Mutations in a nanobody designed against a TipAS domain protein

The starting design is a 124-residue nanobody modelled against a patch of helices and loops on a TipAS antibiotic-recognition domain-containing protein from an Actinomycetota bacterium. All structures and changes in binding are computational predictions, and none is confirmed by measurement. Numbering is sequential along each chain rather than by an antibody scheme.

Target, possibly one domain of the protein: MIENPYAKEAEALWANEYRASVKRFGLLTDSQQSEAANQGEIIRDELAPLFLSGLPVDADRVQALVKAHHDWVCLFWSPTREQYIALGEMYSADPRFTEFYEVKAKGLTEFIGEAIRVWSEANL

Starting design: QVQLQESGGGLVQAGGSLRLSCAASEHLPSIQRAGWFRQAPGKEREFVAAIEVDDDETYYADSVKGRFTISRDNAKRTQYLQMSSLKPEDTAVYYCAAIDQRVSYRDSRSRRYWGQGTQVTVSS

Structure prediction before any mutation:
């Protein structure tokens, strides 16, 4: 019974934005929804071998994938710096997101979360 | 002065098998992951397989899953790639890697050690 200490904080920070993103996703056409789902998998699948090769979070290739991830997120909502950082941290708190990344590599969830923080601090 | 030395490459007919070996010249105390990568002419180096040092969890590129097996022998400071059911598309220079990622993901001090590469050629 170990509770993620940041889960409640992430939920409080952007619960309205999460609900709005769900609504915006539902308004997409079937083709747009399929493309959005595929883009997330493409980013994960490209990130995993970079992580497995031992690249740091601030490597140019990693940061380019974070930019692609940010562009993808912006299809649903436009997060501020702190909101995007919190999104990355939430991936470790929510089993749906954790499982999505961990299926490709153990530790990938924390890796993208830290890569998002680095990118957000430099670009937002 | 750590060196990684690959061996076991060569020419093999499609459907055949090869076992690649990679030995370290000295102990690498902070390695978290061992891996194999490959590079075909005119293509970028791509991930093939990795194994975690602490729990032997393994990861494979989709293109080799079920055909290749990575393993390691810590006492001999050697990692292996057993390749079976080889296809002409597997033709490449294969590189072993040892990845030191002990510091936080934000820290750029991660170290990657590469071998010189060994040619694998699969003829039809």
């Amino acid at each position: 019974m170990i509770e993620n200490p940041y889960a409640k904080e992430a939920e409080a920070l952007w619960a309205n934005e999460y609900r709005a993103s769900v609504k915006r996703f539902g308004l997409l056409t079937d083709s747009q929804q399929s493309e959005a789902a595929n883009q997330g998998e493409i980013i994960r699948d490209e990130l995993a071998p970079l992580f497995l090769s031992g690249l740091p979070v601030d490597a140019d290739r990693v940061q380019a994938l974070v930019k692609a991830h940010h562009d993808w997120v912006c299809l649903f909502w436009s997060p501020t710096r702190e909101q995007y950082i919190a999104l990355g941290e939430m991936y470790s708190a929510d089993p749906r997101f954790t499982e999505f990344y961990e299926v490709k590599a153990k530790g990938l969830t924390e890796f993208i979360g830290e890569a998002i923080r680095v990118w957000s601090e430099a670009n937002l | 002065q750590v060196q990684l030395q690959e061996s076991g490459g060569g020419l093999v007919q499609a459907g055949g098998s090869l076992r690649l070996s990679c030995a370290a010249s000295e102990h690498l105390p902070s390695i978290q992951r061992a891996g194999w990568f490959r590079q075909a002419p005119g293509k970028e180096r791509e991930f093939v397989a990795a194994i975690e040092v602490d729990d032997d969890e393994t990861y494979y590129a989709d293109s080799v899953k079920g055909r290749f097996t990575i393993s390691r022998d810590n006492a001999k400071r050697t990692q292996y790639l057993q390749m079976s059911s080889l296809k002409p598309e597997d033709t490449a220079v294969y590189y072993c890697a040892a990845i030191d990622q002990r510091v936080s993901y934000r820290d750029s001090r991660s170290r990657r050690y590469w071998g010189q590469g060994t040619q694998v050629t699969v003829s039809s």

The target's P49 to G54 stretch, a helix running into a loop, meets binder R33 in CDR1, F37 and F47 in the framework, and I99, Q101 and R112 in CDR3. CDR2 surrounds target K106, with binder D54 and D55 forming salt bridges and Y59 lying alongside. Binder Y105 and R106 in CDR3 reach the helix bearing target E114. Each step mutates the incumbent, the best design so far.

In step 1, the I99Y variant is predicted to be a far worse binder than the incumbent. Binder I99 rests against target S53, whereas the tyrosine variant has no reliable docked position. A long, rigid ring may fit poorly where a compact aliphatic side chain sat.

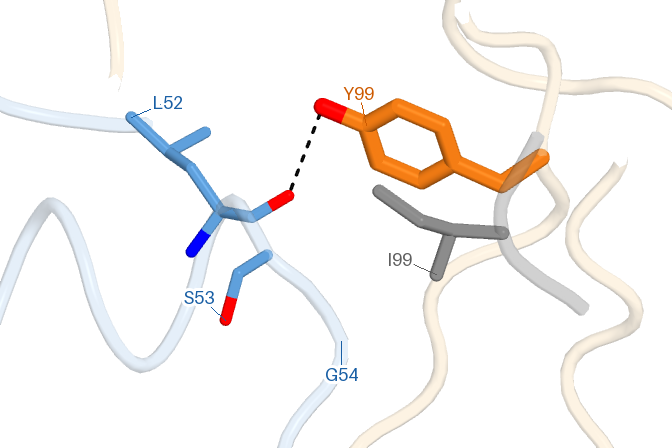
I99Y near target L52, S53 and G54, with the old side chain gray, the new one orange and target residues blue. Throughout, dashed lines are the polar contacts of just the one model drawn; a bond that most other predictions lack is treated as absent in the text.

In step 2, what Y59P does is sharply reduce predicted binding. Binder Y59 lies against target L52, K104, A105 and K106 and hydrogen-bonds to the K106 backbone. With proline, the complex is no longer modelled with confidence. Proline offers neither the aromatic face nor the hydroxyl, and it may also distort the CDR2 strand.

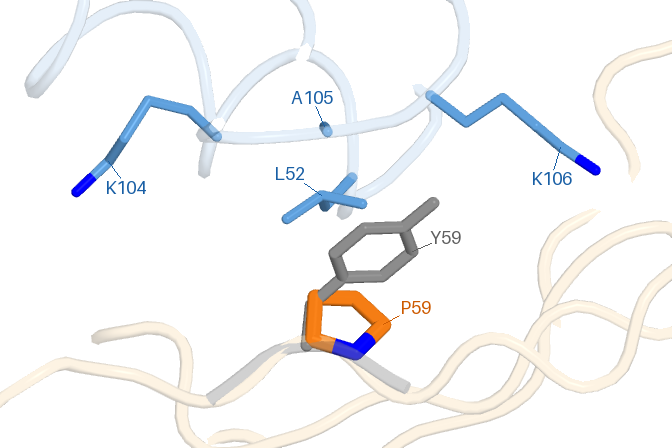
Y59P, overlaid on the earlier pose, near target L52, K104, A105 and K106.

Step 3 tests Y59M+I99W+R106Q: a much worse binder by prediction. Methionine replaces the ring at binder position 59, and tryptophan adds bulk beside target S53. Glutamine removes the charge of binder R106, which formed salt bridges with target E114 and E121 and touched V118, though it also sat near the like-charged R117. No dependable pose remains, and the loss cannot be assigned to one mutation.

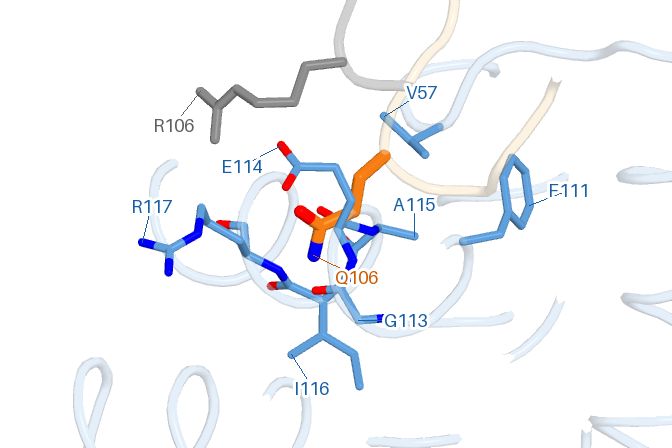
R106Q, overlaid on the earlier pose, near target V57, F111, E114 and R117.

Step 4 evaluates Y59G, and the computed verdict is strongly detrimental. Glycine removes the whole side chain that bridged target L52 and the K104 to K106 segment, and the docking becomes uncertain. Since flexible glycine and rigid proline fare alike, the missing tyrosine is a simpler explanation than any effect peculiar to proline.

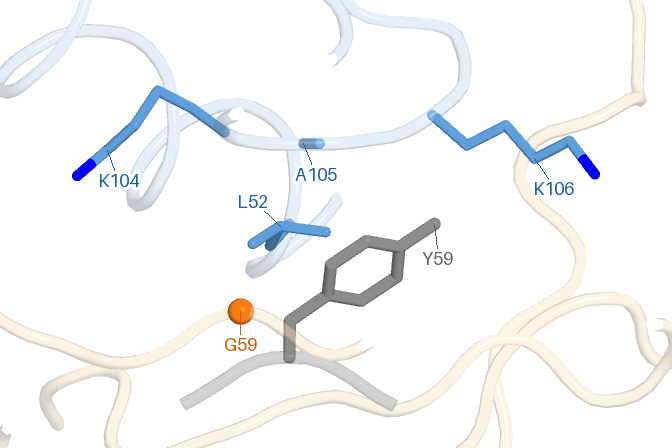
Y59G near target L52, K104, A105 and K106.

In step 5, the R33K variant looks like a far worse binder than the incumbent in the model. Binder R33 leans on target F51 and L52, while the lysine variant cannot be placed with confidence. Lysine keeps the charge but lacks arginine's broad, flat tip, which may matter in this setting, although the contacts do not explain so large a loss.

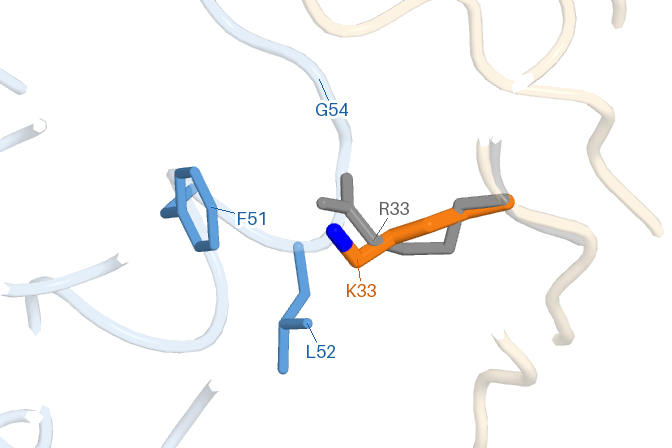
R33K, overlaid on the earlier pose, near target F51, L52 and G54.

In step 6, the Y59F+Y105R+R106L variant is computed to bind much worse than the incumbent. Phenylalanine keeps the ring at binder position 59 but drops the hydroxyl. Arginine puts a charge where binder Y105 packed against target F51, V57, E110, F111 and E114, a partly hydrophobic surface. Leucine gives up the salt bridges of binder R106. No trustworthy pose results, but with these changes combined the step does not show whether the Y59 hydroxyl is needed.

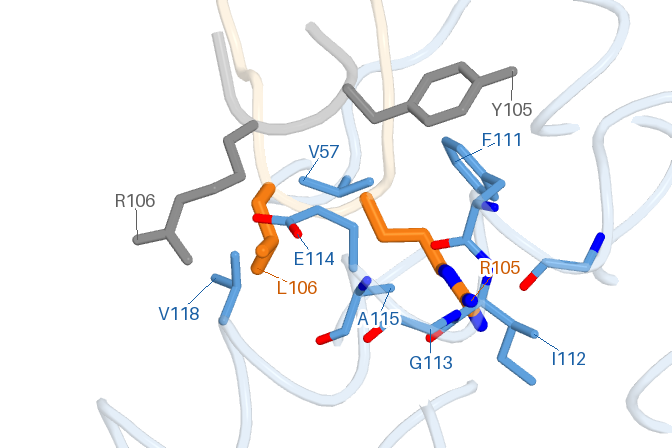
Y105R and R106L, overlaid on the earlier pose, near target V57, F111, E114 and V118.

In step 7, Y59I greatly reduces expected binding. The tyrosine's contacts around target L52 and K106 give way to an unresolved interface. Isoleucine is greasy but short, branched and unable to hydrogen-bond through its side chain, so hydrophobicity alone appears insufficient here.

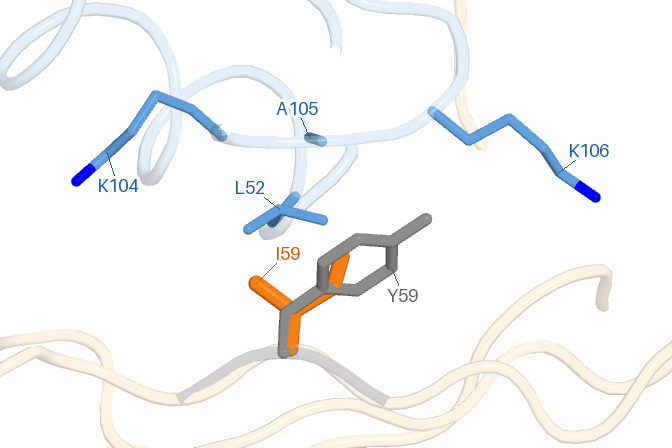
Y59I, overlaid on the earlier pose, near target L52, K104, A105 and K106.

Step 8 tests I99P: a far weaker predicted binder. The isoleucine's contact with target S53 is replaced by no well-defined docking, and proline may bend the base of CDR3. Together with I99Y, this suggests that the position is sensitive to shape despite its modest contact with the target.

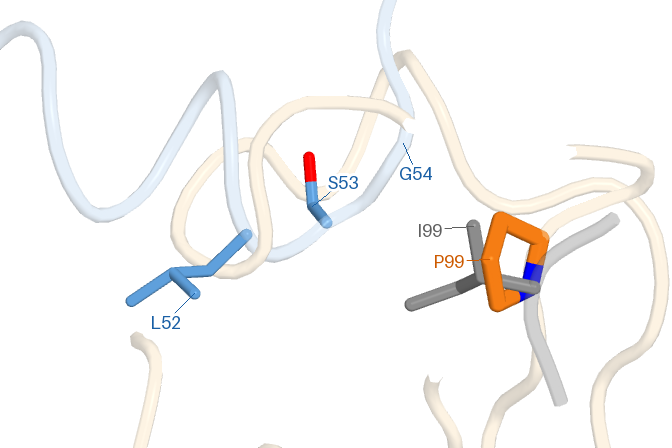
I99P, overlaid on the earlier pose, near target L52, S53 and G54.

Step 9 evaluates E52F, and the computed verdict is beneficial. Binder E52 in CDR2 made no persistent contact with the target, whereas F52 packs against target L52 and K106. An aromatic ring plausibly suits a leucine and the aliphatic stem of a lysine better than a carboxylate does. Elsewhere, binder R112 gains a hydrogen bond to the target S53 backbone, and binder R33 stops packing against target F51. The variant becomes the incumbent.

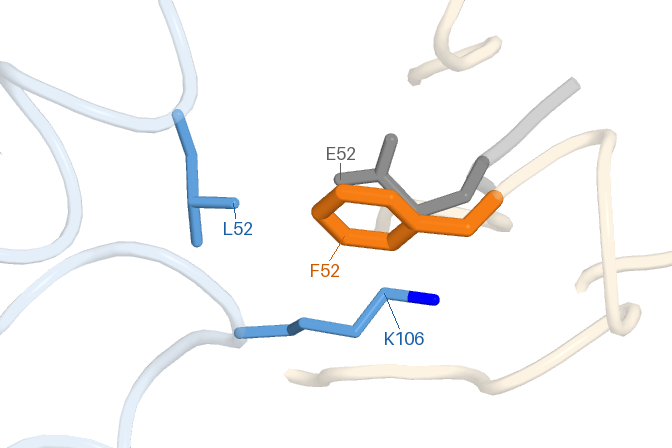
E52F near target L52 and K106.

In step 10, the S108R variant looks like a better binder than the incumbent in the model. Binder S108 in CDR3 only grazed target P56. R108 lies against target V57, D58 and V118 and forms a salt bridge with D58. Its long stem can cover the valines while its charged tip meets the aspartate, which probably accounts for the gain. S108R is carried forward with E52F.

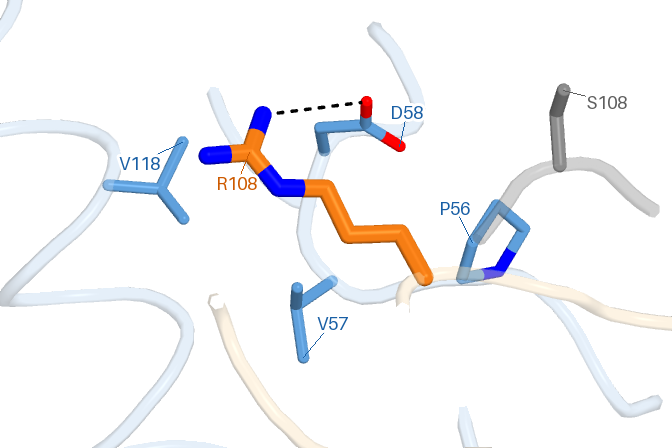
S108R, with the old binder overlaid on the new pose, near target P56, V57, D58 and V118.

In step 11, the Y59I+Y105M+R112G variant is predicted to be a far worse binder than the incumbent. By this stage binder Y105 has shifted, packing against target R117 and hydrogen-bonding through its own backbone to E114. Methionine removes that ring, and glycine removes the binder R112 side chain, which bonded to the target S53 backbone and touched G54. The variant has no reliable pose. Y59I was damaging alone in step 7 and could be enough to explain this, so little follows about the other two mutations.

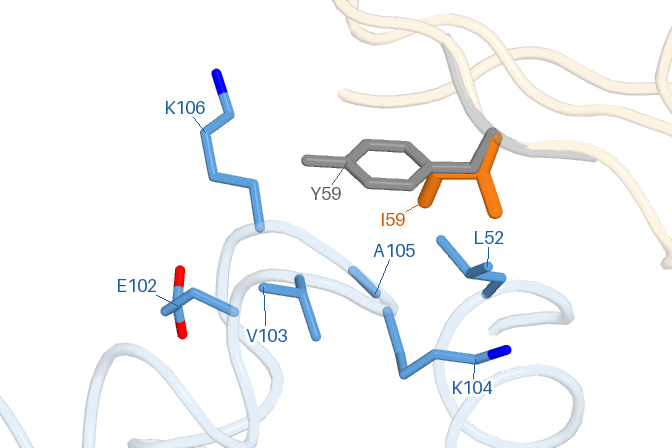
Y59I, overlaid on the earlier pose, near target L52, K104, A105 and K106.

In step 12, what L28I+R33K+T58A does is boost predicted binding. Binder positions 28 in CDR1 and 58 in CDR2 make no lasting target contact before or after. In the incumbent, binder R33 hydrogen-bonded to the backbone of target F51 and L52. K33 keeps the bond to F51 and still packs against L52. Binder F52 gains contact with target F51, while binder R112 loses contact with target G54.

The contacts do not clearly explain the gain, and no single mutation can be credited. R33K was strongly unfavorable alone in step 5, so its effect appears to depend on its surroundings, which now include F52 beside the same target residues. All three mutations enter the incumbent.

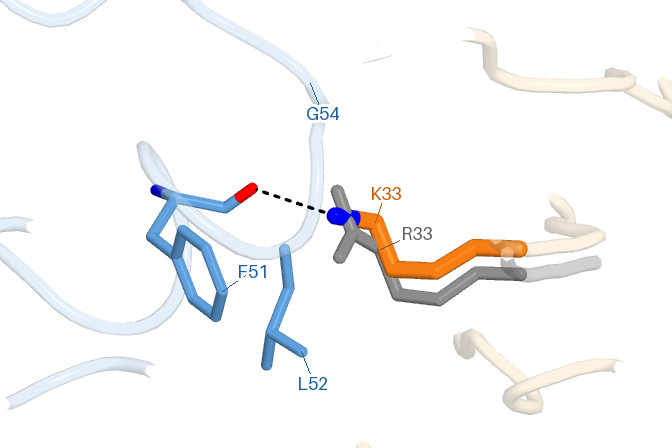
R33K near target F51, L52 and G54.

Step 13 tests Y59N: a much worse binder by computation. Asparagine can hydrogen-bond, but it is probably too short and polar to span target L52 and the K104 to K106 segment as tyrosine does. The model settles on no credible pose, so the dependence on Y59 persists in the improved design.

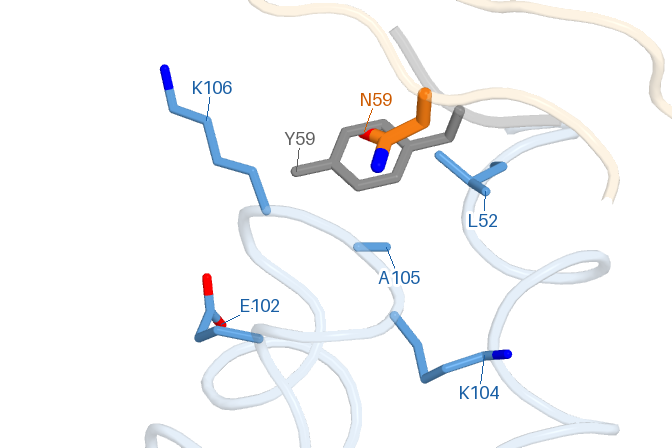
Y59N near target L52, E102, K104, A105 and K106.

Step 14 evaluates F52G, and the predicted verdict is strongly detrimental. Binder F52 covered target F51, L52 and K106, and with glycine the docking is uncertain. The lost packing probably contributes. However, the original glutamate supported a pose without steady contact, so glycine may also loosen CDR2 or leave a gap within the binder.

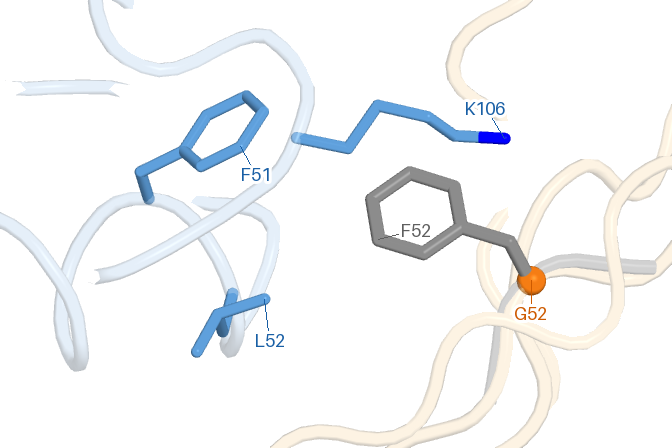
F52G, overlaid on the earlier pose, near target F51, L52 and K106.

In step 15, the I99T+S104Y+Y105F variant looks like a far worse binder than the incumbent in the model. Threonine makes the contact with target S53 smaller and more polar. Tyrosine adds bulk where binder S104 only brushed target V57 and E114, and phenylalanine removes the hydroxyl of binder Y105 beside target R117. No convincing pose emerges. The earlier losses at binder position 99 make I99T a suspect, but it is not isolated here.

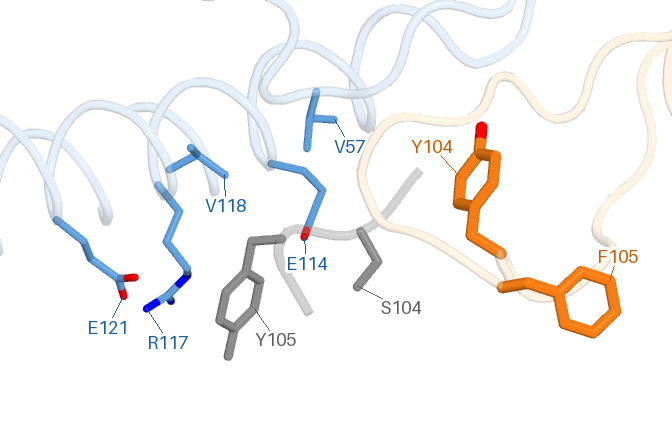
S104Y and Y105F, overlaid on the earlier pose, near target V57, E114, R117, V118 and E121.

The best design overall is that of step 12, carrying L28I+R33K+E52F+T58A+S108R. It is predicted to bind far better than the starting design, and its interface is modelled with confidence.

Final design: QVQLQESGGGLVQAGGSLRLSCAASEHIPSIQKAGWFRQAPGKEREFVAAIFVDDDEAYYADSVKGRFTISRDNAKRTQYLQMSSLKPEDTAVYYCAAIDQRVSYRDRRSRRYWGQGTQVTVSS

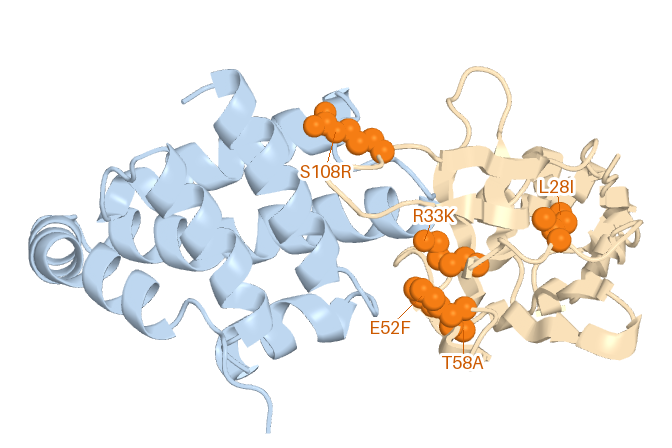
The final complex, with the target pale blue, the binder pale orange and side chains that differ from the start as orange spheres.

The predictions favor a binder that encloses target F51, L52 and K106 with aromatic side chains. Tyrosine at binder position 59 has the strongest support, and phenylalanine at 52 outperforms both glutamate and glycine. Binder F47 and A50 add to the cover on target L52, while acidic D54 and D55 pair with target K106, although these four are untested by mutation. Against target S53, the predictions favor keeping isoleucine at binder position 99, flanked by F37.

The exposed backbone from target F51 to L55 takes hydrogen bonds from binder K33, Q101, S110 and R112 in the final model. Target D58 and the nearby valines favor a long, positive side chain at binder position 108. Along the helix from target E110 to R117, the contacts are less fixed: binder V103 covers E110 and F111, Y105 has moved, and R106 no longer features in the interface.

The changes to avoid, on these predictions, are small or aliphatic replacements for binder Y59, glycine at 52, and tyrosine or proline at 99. Lysine at binder position 33 is favored only in the company of the other retained mutations, so even that conservative exchange should be judged in context.